The target is a bacterial Nudix hydrolase domain-containing protein.

Target sequence: MKDIFVDIVDDKDEVIYAIALPQVIENGLLKQIRMVKLFIKNYDKELLLCRNALAKKGDDLFDVPLTAIVHVGETYEEALHRTVLEVFGIDITELPYHALGKLSAEDGLDCFTEVFELTFNELPDFSQTKFNDFFWEKPLDIITQLAKTGEGEKALSVCLKHFYFDCVNSISC

Starting binder sequence: MEELFNQLYLLFGLVENGYIEAEQFPELANMVEELIEELDEDDEDDRELIEFLRSVEVTDETVPQIRARMQRYHNRVARR

A model of the two together, with the target as the first chain:
């Protein structure tokens, strides 16, 4: 187990104290840590879906390209920068990204999670990850497919519905 | 059972993302056995999950499969 220290937060996302990740697990505090998630979007407005394709059909889930724990003393954005560099070798501060928003257990996630979107028109280097199968697809098509198949990781489906389904269309009313 | 299910699902997520190793956290196997005991063998969806969980050893290599089956089960139950 890695010696990772994390901040424990209250129901308003305010830091109470810090402890090591093994102690979070032992004390049942996984709902009180912080996480980041990253969507990657190309210039055609397609999102990158990732999976660890397994031999047996239905034994894998589509997921976002990146999920990481926020370490002690980090902001959500700092955790994103650190993890994108560690996993993809990319300095995300030099690329077009933004926060989509923060979700919580009330939204259907396990803990406070800030979700970001990076525009990147090629496949990042996934060699440090478990993922081996990749698809670019339009958000509404992803939502429709996952609703039909159920093959989406829980947080992926929640995030898609929250940030990409509500199509308030200013072009037509 | 919903609390145990969600906690186990999250812990398996930590295994998949490399934060913990399944062999260094033998409580995962115990939690799977507890989940099996809380499921209802008379329910068709529960029985399918039970049979799967009994057929697999908890390892770093199997956790992705276990997690996917748990999510598939959850999606089916949620639609009822």

Every structure and outcome here reflects how a prediction model sees the interface, and none is a laboratory measurement.

The first design changes the binder's Gly13 to Phe and Gln71 to Arg. Gly13 has no steady contact, while Gln71 rests against the target's Leu61 and Lys154. The modelled interface improves, and this design becomes the incumbent. Phe13 packs on the target's Met35 and Thr67, and Arg71 adds contact with its Glu153 and a hydrogen bond to its Gly152 backbone. Either the added nonpolar packing or the new bond could explain the gain.

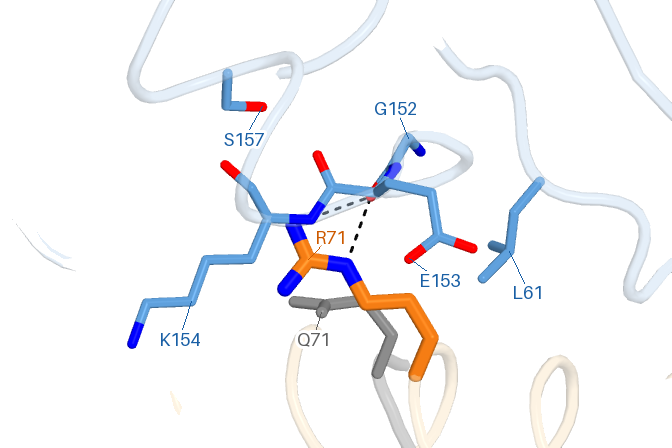
Gln71 to Arg near the target's Leu61, Gly152, Glu153 and Lys154, with the old side chain gray, the new one orange and target residues blue. Dashes in these pictures mark polar contacts in a single prediction; the discussion ignores those that don't recur across predictions.

Next come Phe25 to Gln and Pro64 to Tyr. Phe25 lies on the target's Pro22 and Ile25, whereas Pro64 only grazes its Asn52. The design scores below the incumbent. Tyr64 hydrogen-bonds to the backbone of the target's Asn52 and Leu61, but Gln25 hardly reaches the target. Lost hydrophobic packing may outweigh the new bonds, or the binder may miss its rigid proline.

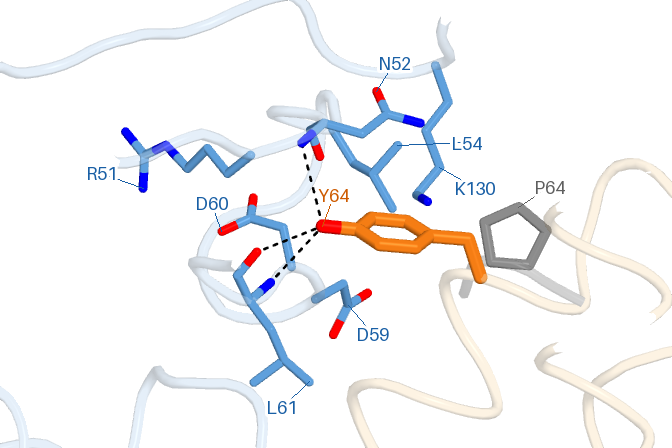
Pro64 to Tyr, with the target's Asn52, Leu54, Asp60, Leu61 and Lys130.

Leu10 to Lys is paired with Arg71 to His. Leu10 packs on the target's Leu30 and Asp110, and Arg71 spans its Leu61 and Gly152 to Lys154. The pair is predicted to be strongly deleterious. Lys10 gives up Leu30 and brings a positive charge near the target's Lys31, a plausible cause. His71 keeps backbone hydrogen bonding but loses the target's Glu153, so it may contribute too.

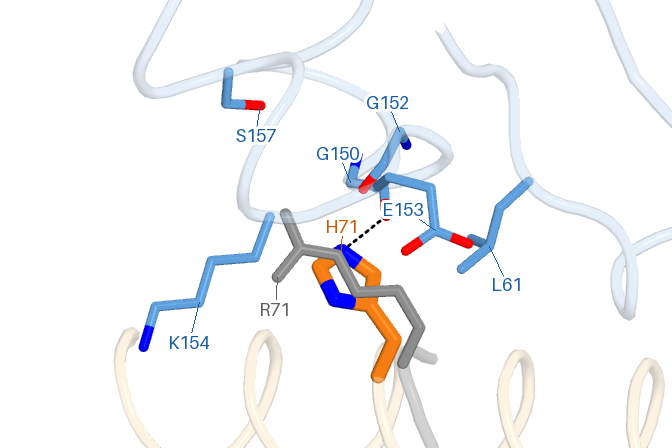
Arg71 to His, with the target's Leu61, Gly150, Gly152, Glu153 and Lys154.

Another design changes Leu10 to His and Glu21 to Trp. The leucine again starts against the target's Leu30 and Asp110, and Glu21 has no lasting partner. The modelled interface deteriorates sharply. His10 keeps both neighbors and adds the target's Met35, while Trp21 finds no steady contact. The contacts do not explain the drop, though a polar ring may suit this largely nonpolar spot poorly.

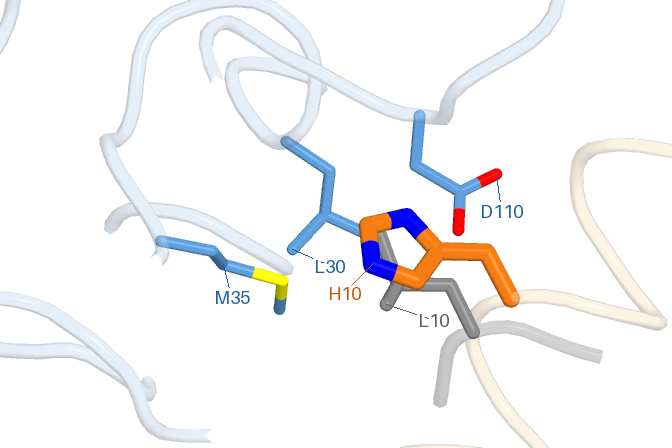
Leu10 to His, with the target's Leu30, Met35 and Asp110.

Arg69 to Pro and Arg71 to Leu replace one arginine that touches the target's Asp59 and another that bonds to its Gly152 backbone. Together they are predicted to be neutral, and the incumbent stays. Pro69 leaves the interface, while Leu71 loses the hydrogen bond but still packs on the target's Leu61, Glu153 and Lys154. New bonds from the binder's Asn6 and Glu16 may offset the losses.

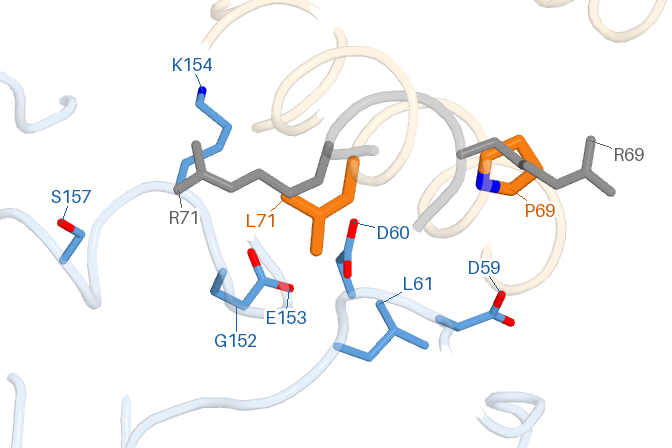
Arg71 to Leu and Arg69 to Pro, with the target's Asp59, Leu61, Glu153 and Lys154.

Arg71 to Leu returns alongside Glu16 to Asp and Ile20 to Met. Besides the arginine's contacts, this involves Glu16 against the target's Lys130 and Ile20 against its Ile25. The combination is expected to hurt. Asp16 forms a salt bridge with Lys130 and Met20 also reaches the target's Met1, but the binder's Leu14 and Asn75 lose packing. Since Leu71 was tolerated before, suspicion leans toward the other replacements.

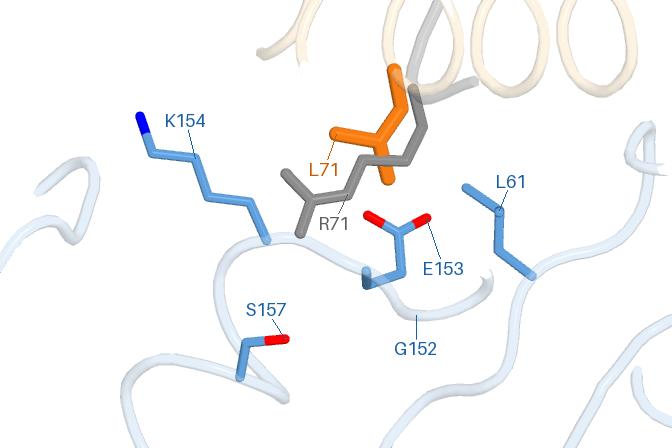
Arg71 to Leu, with the target's Leu61, Gly152, Glu153 and Lys154.

The next replacements are Leu10 to Asn and Tyr19 to Arg. Leu10 covers the target's Leu30, while Tyr19 nestles among its Ile4, Leu21 and Ile69 and bonds to the Ile69 backbone. This design scores below the incumbent. The binder shifts, with Arg19 lying on the target's Thr67 and Ala68 and Asn10 barely reaching its Asp110. Both replacements abandon hydrophobic partners, which probably unsettles the original placement.

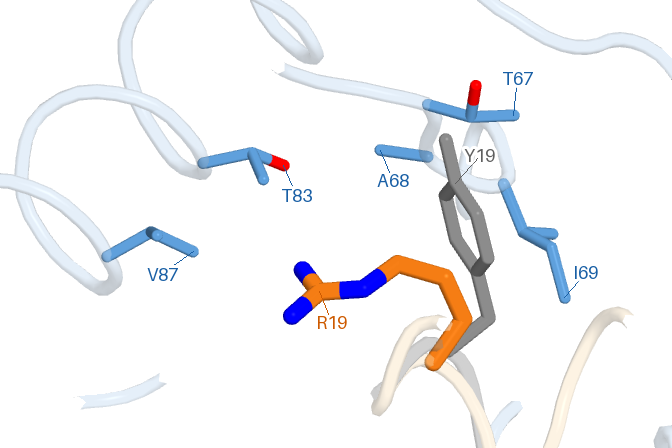
Tyr19 to Arg near the target's Thr67, Ala68 and Ile69, with the old binder laid onto the new pose.

Arg71 to Asn is tested alone. The arginine packs on the target's Leu61, Glu153 and Lys154 and bonds to its Gly152 backbone. The replacement is predicted to be beneficial and is carried forward. Asn71 preserves these contacts and adds a hydrogen bond to the Lys154 backbone. An amide can both donate and accept hydrogen bonds, which likely suits this loop's exposed backbone.

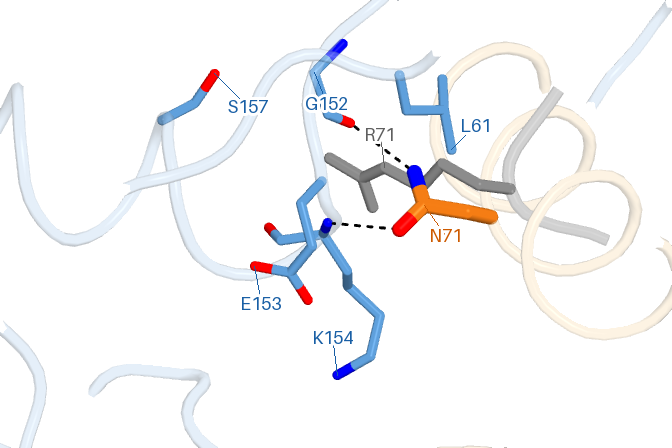
Arg71 to Asn, with the target's Leu61, Gly152, Glu153 and Lys154.

Asn6 to Ser alters a residue that only brushes the target's Asp110 and Lys154. The change is predicted to be harmless, with no advantage, so Asn6 stays. Ser6 hydrogen-bonds to Asp110, but such a bond may gain little when it must compete with water.

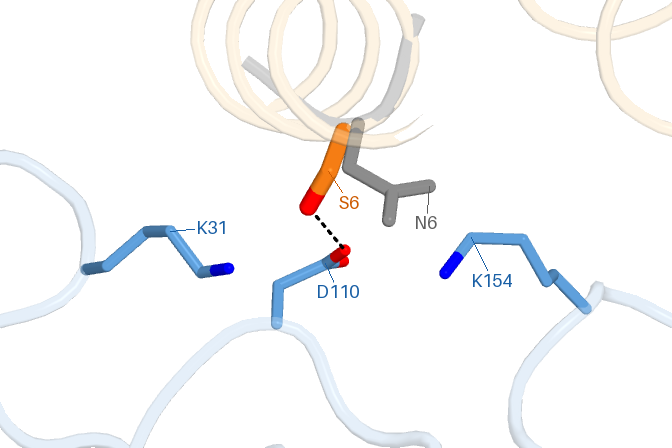
Asn6 to Ser, with the target's Lys31, Asp110 and Lys154.

Leu11 to Ala comes with Glu21 to Asp and Glu27 to Thr. Leu11 packs on the target's Ile25 and Leu30, and neither glutamate has a steady contact. The design scores above the incumbent and takes its place. Ala11 hardly touches Leu30, Asp21 makes no steady contact, and Thr27 meets the target's Glu26. The binder's Gln7 now bonds to the target's Gly28 backbone, while Phe25 loses its packing. A smaller residue at 11 may let the helix settle differently, or removing a negative charge near Glu26 may help.

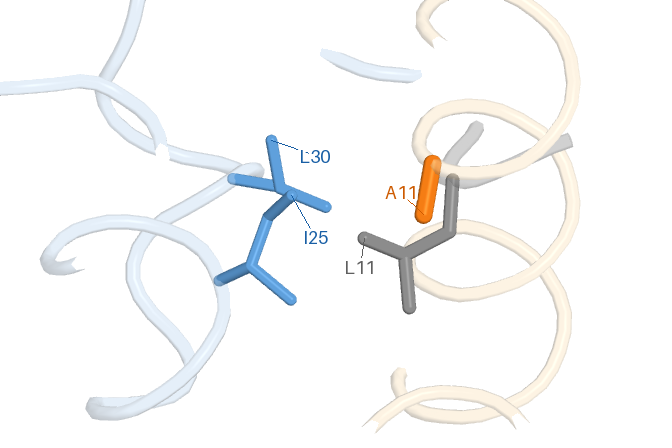
Leu11 to Ala, with the target's Ile25 and Leu30.

Glu16 to Leu and Pro64 to Leu follow. Glu16 now just skims the target's Lys130, and Pro64 has no steady partner. The pair is expected to hurt badly. Leu16 remains marginal and Leu64 packs on the target's Leu54, while the binder's Ile20 and Gln24 lose the target's Leu21 and Pro22, respectively. The cause may be indirect, perhaps a change in the binder's shape without the proline.

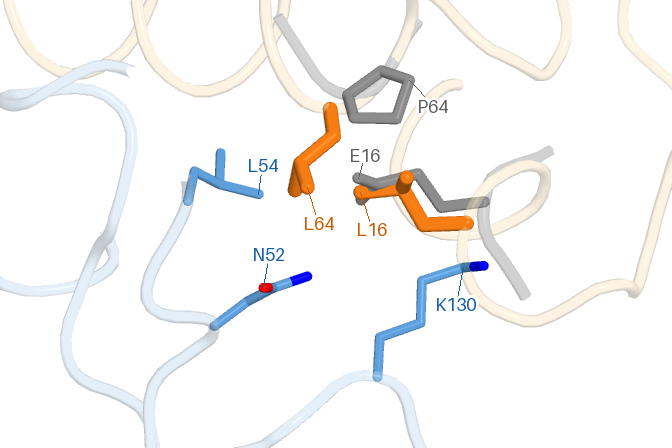
Glu16 to Leu and Pro64 to Leu, with the target's Asn52, Leu54 and Lys130.

Ala68 to Val is combined with Asn71 to Leu. Ala68 touches the target's Asp59, and Asn71 bonds to its Gly152 and Lys154 backbone. The result scores far below the incumbent. Val68 adds the target's Leu61, but Leu71 retains only that residue and loses both bonds. Leucine was tolerated in place of arginine, so the drop may reflect asparagine's better fit, crowding by valine, or both.

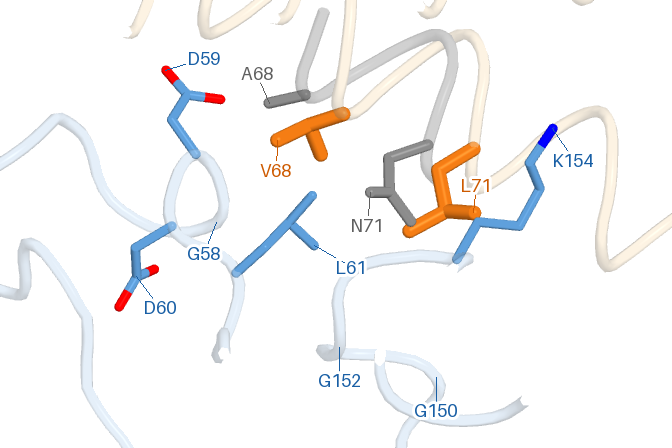
Asn71 to Leu and Ala68 to Val, with the target's Asp59, Leu61, Gly152 and Lys154.

Asn6 to Gln, Arg67 to Asp and Asn75 to Met arrive together. Asn6 now bonds to the target's Lys154, Arg67 grazes its Glu153, and Asn75 bonds to its Gly150 and Gly152 backbone. The set is predicted to be very harmful. Gln6 moves to the backbone of the target's Ala105 and Leu109, and Met75 trades hydrogen bonds for packing. Asp67 puts a negative charge beside Glu153, which loses its bond to the binder's Tyr9. Repulsion and lost bonds are both plausible causes.

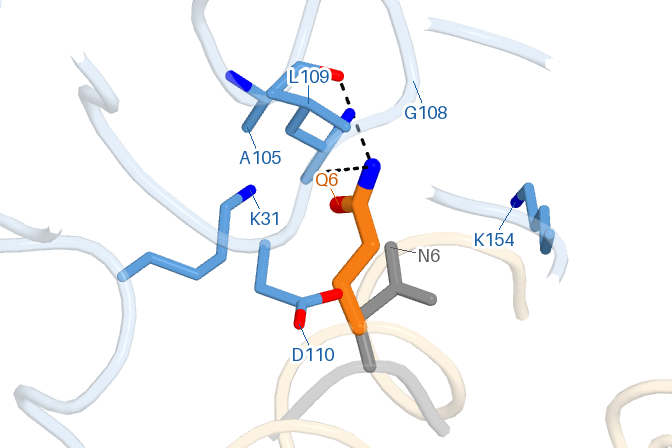
Asn6 to Gln, with the target's Ala105, Leu109, Asp110 and Lys154.

Val63 to Ile changes a residue with no steady target contact. The design scores level with the incumbent and is not kept. Ile63 is equally uninvolved, as one would expect of a conservative replacement away from the interface.

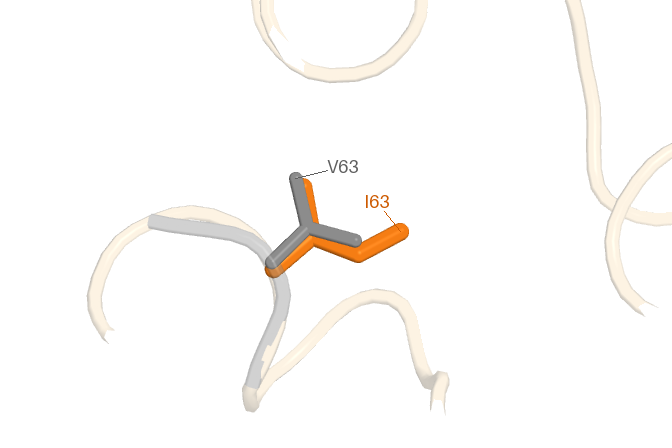
Val63 to Ile, with no target residue close enough to draw.

Glu16 to Asp reappears, now with His74 to Glu. Glu16 lightly touches the target's Lys130, and His74 packs on its Lys154. The modelled interface deteriorates greatly. Asp16 stays marginal and Glu74 forms a salt bridge with Lys154, but the binder's Tyr19 and Ile20 both lose the target's Leu21. The new charge pair apparently cannot make up for that packing, although either replacement could be responsible.

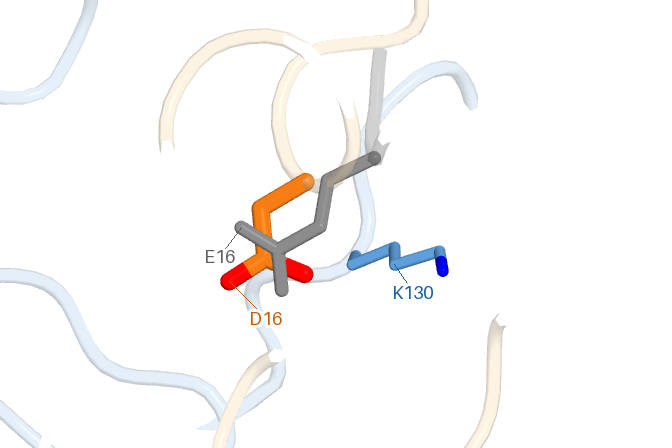
Glu16 to Asp, with the target's Lys130.

Ile20 to Val is joined by Gln24 to Val. Ile20 sits on the target's Leu21 and Ile25, and Gln24 on its Pro22. The pair is predicted to be helpful and is kept. Both valines now contact Pro22 and Ile25, Val20 retains Leu21, and the binder's Ala11 and Leu14 also reach Ile25. Compact nonpolar side chains probably allow a closer fit over this hydrophobic helix.

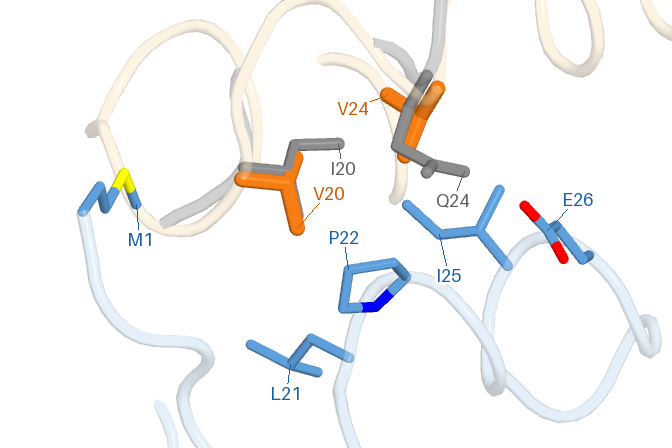
Ile20 to Val and Gln24 to Val, with the target's Leu21, Pro22 and Ile25.

This last design is the best overall. It scores far above the start, and its interface is predicted with confidence. It carries Ala11, Phe13, Val20, Asp21, Val24, Thr27 and Asn71.

Final binder sequence: MEELFNQLYLAFFLVENGYVDAEVFPTLANMVEELIEELDEDDEDDRELIEFLRSVEVTDETVPQIRARMNRYHNRVARR

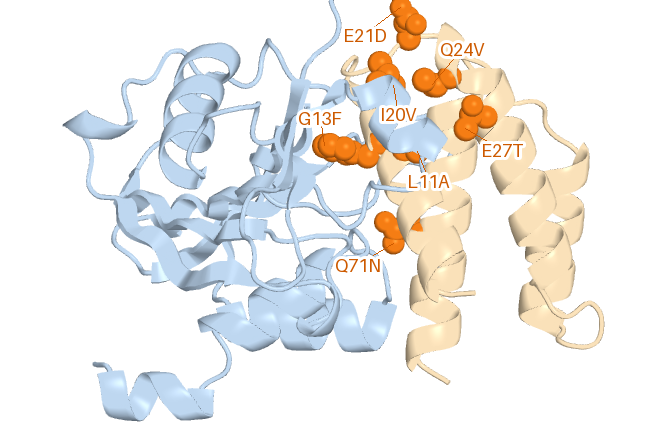
The final complex, with the target pale blue, the binder pale orange and the side chains that differ from the start as orange spheres.

The predictions favor nonpolar cover for the target's Leu21, Pro22, Ile25, Leu30, Met35 and Ile69. The binder supplies it with leucines at 10 and 14, aromatic rings at 13 and 19, and compact side chains at 11, 20 and 24. Along the target's Gly150 to Lys154 loop, they favor hydrogen bonding from Tyr9, Asn75 and especially Asn71, the only gain traced to a single replacement.

The predictions argue against polar residues at binder position 10, arginine at 19, acids at 67 or 74, and replacing Glu16 or Pro64, although all of these were tested alongside other changes. An added salt bridge or hydrogen bond is not enough to ensure a better modelled interface, particularly when hydrophobic packing is lost elsewhere.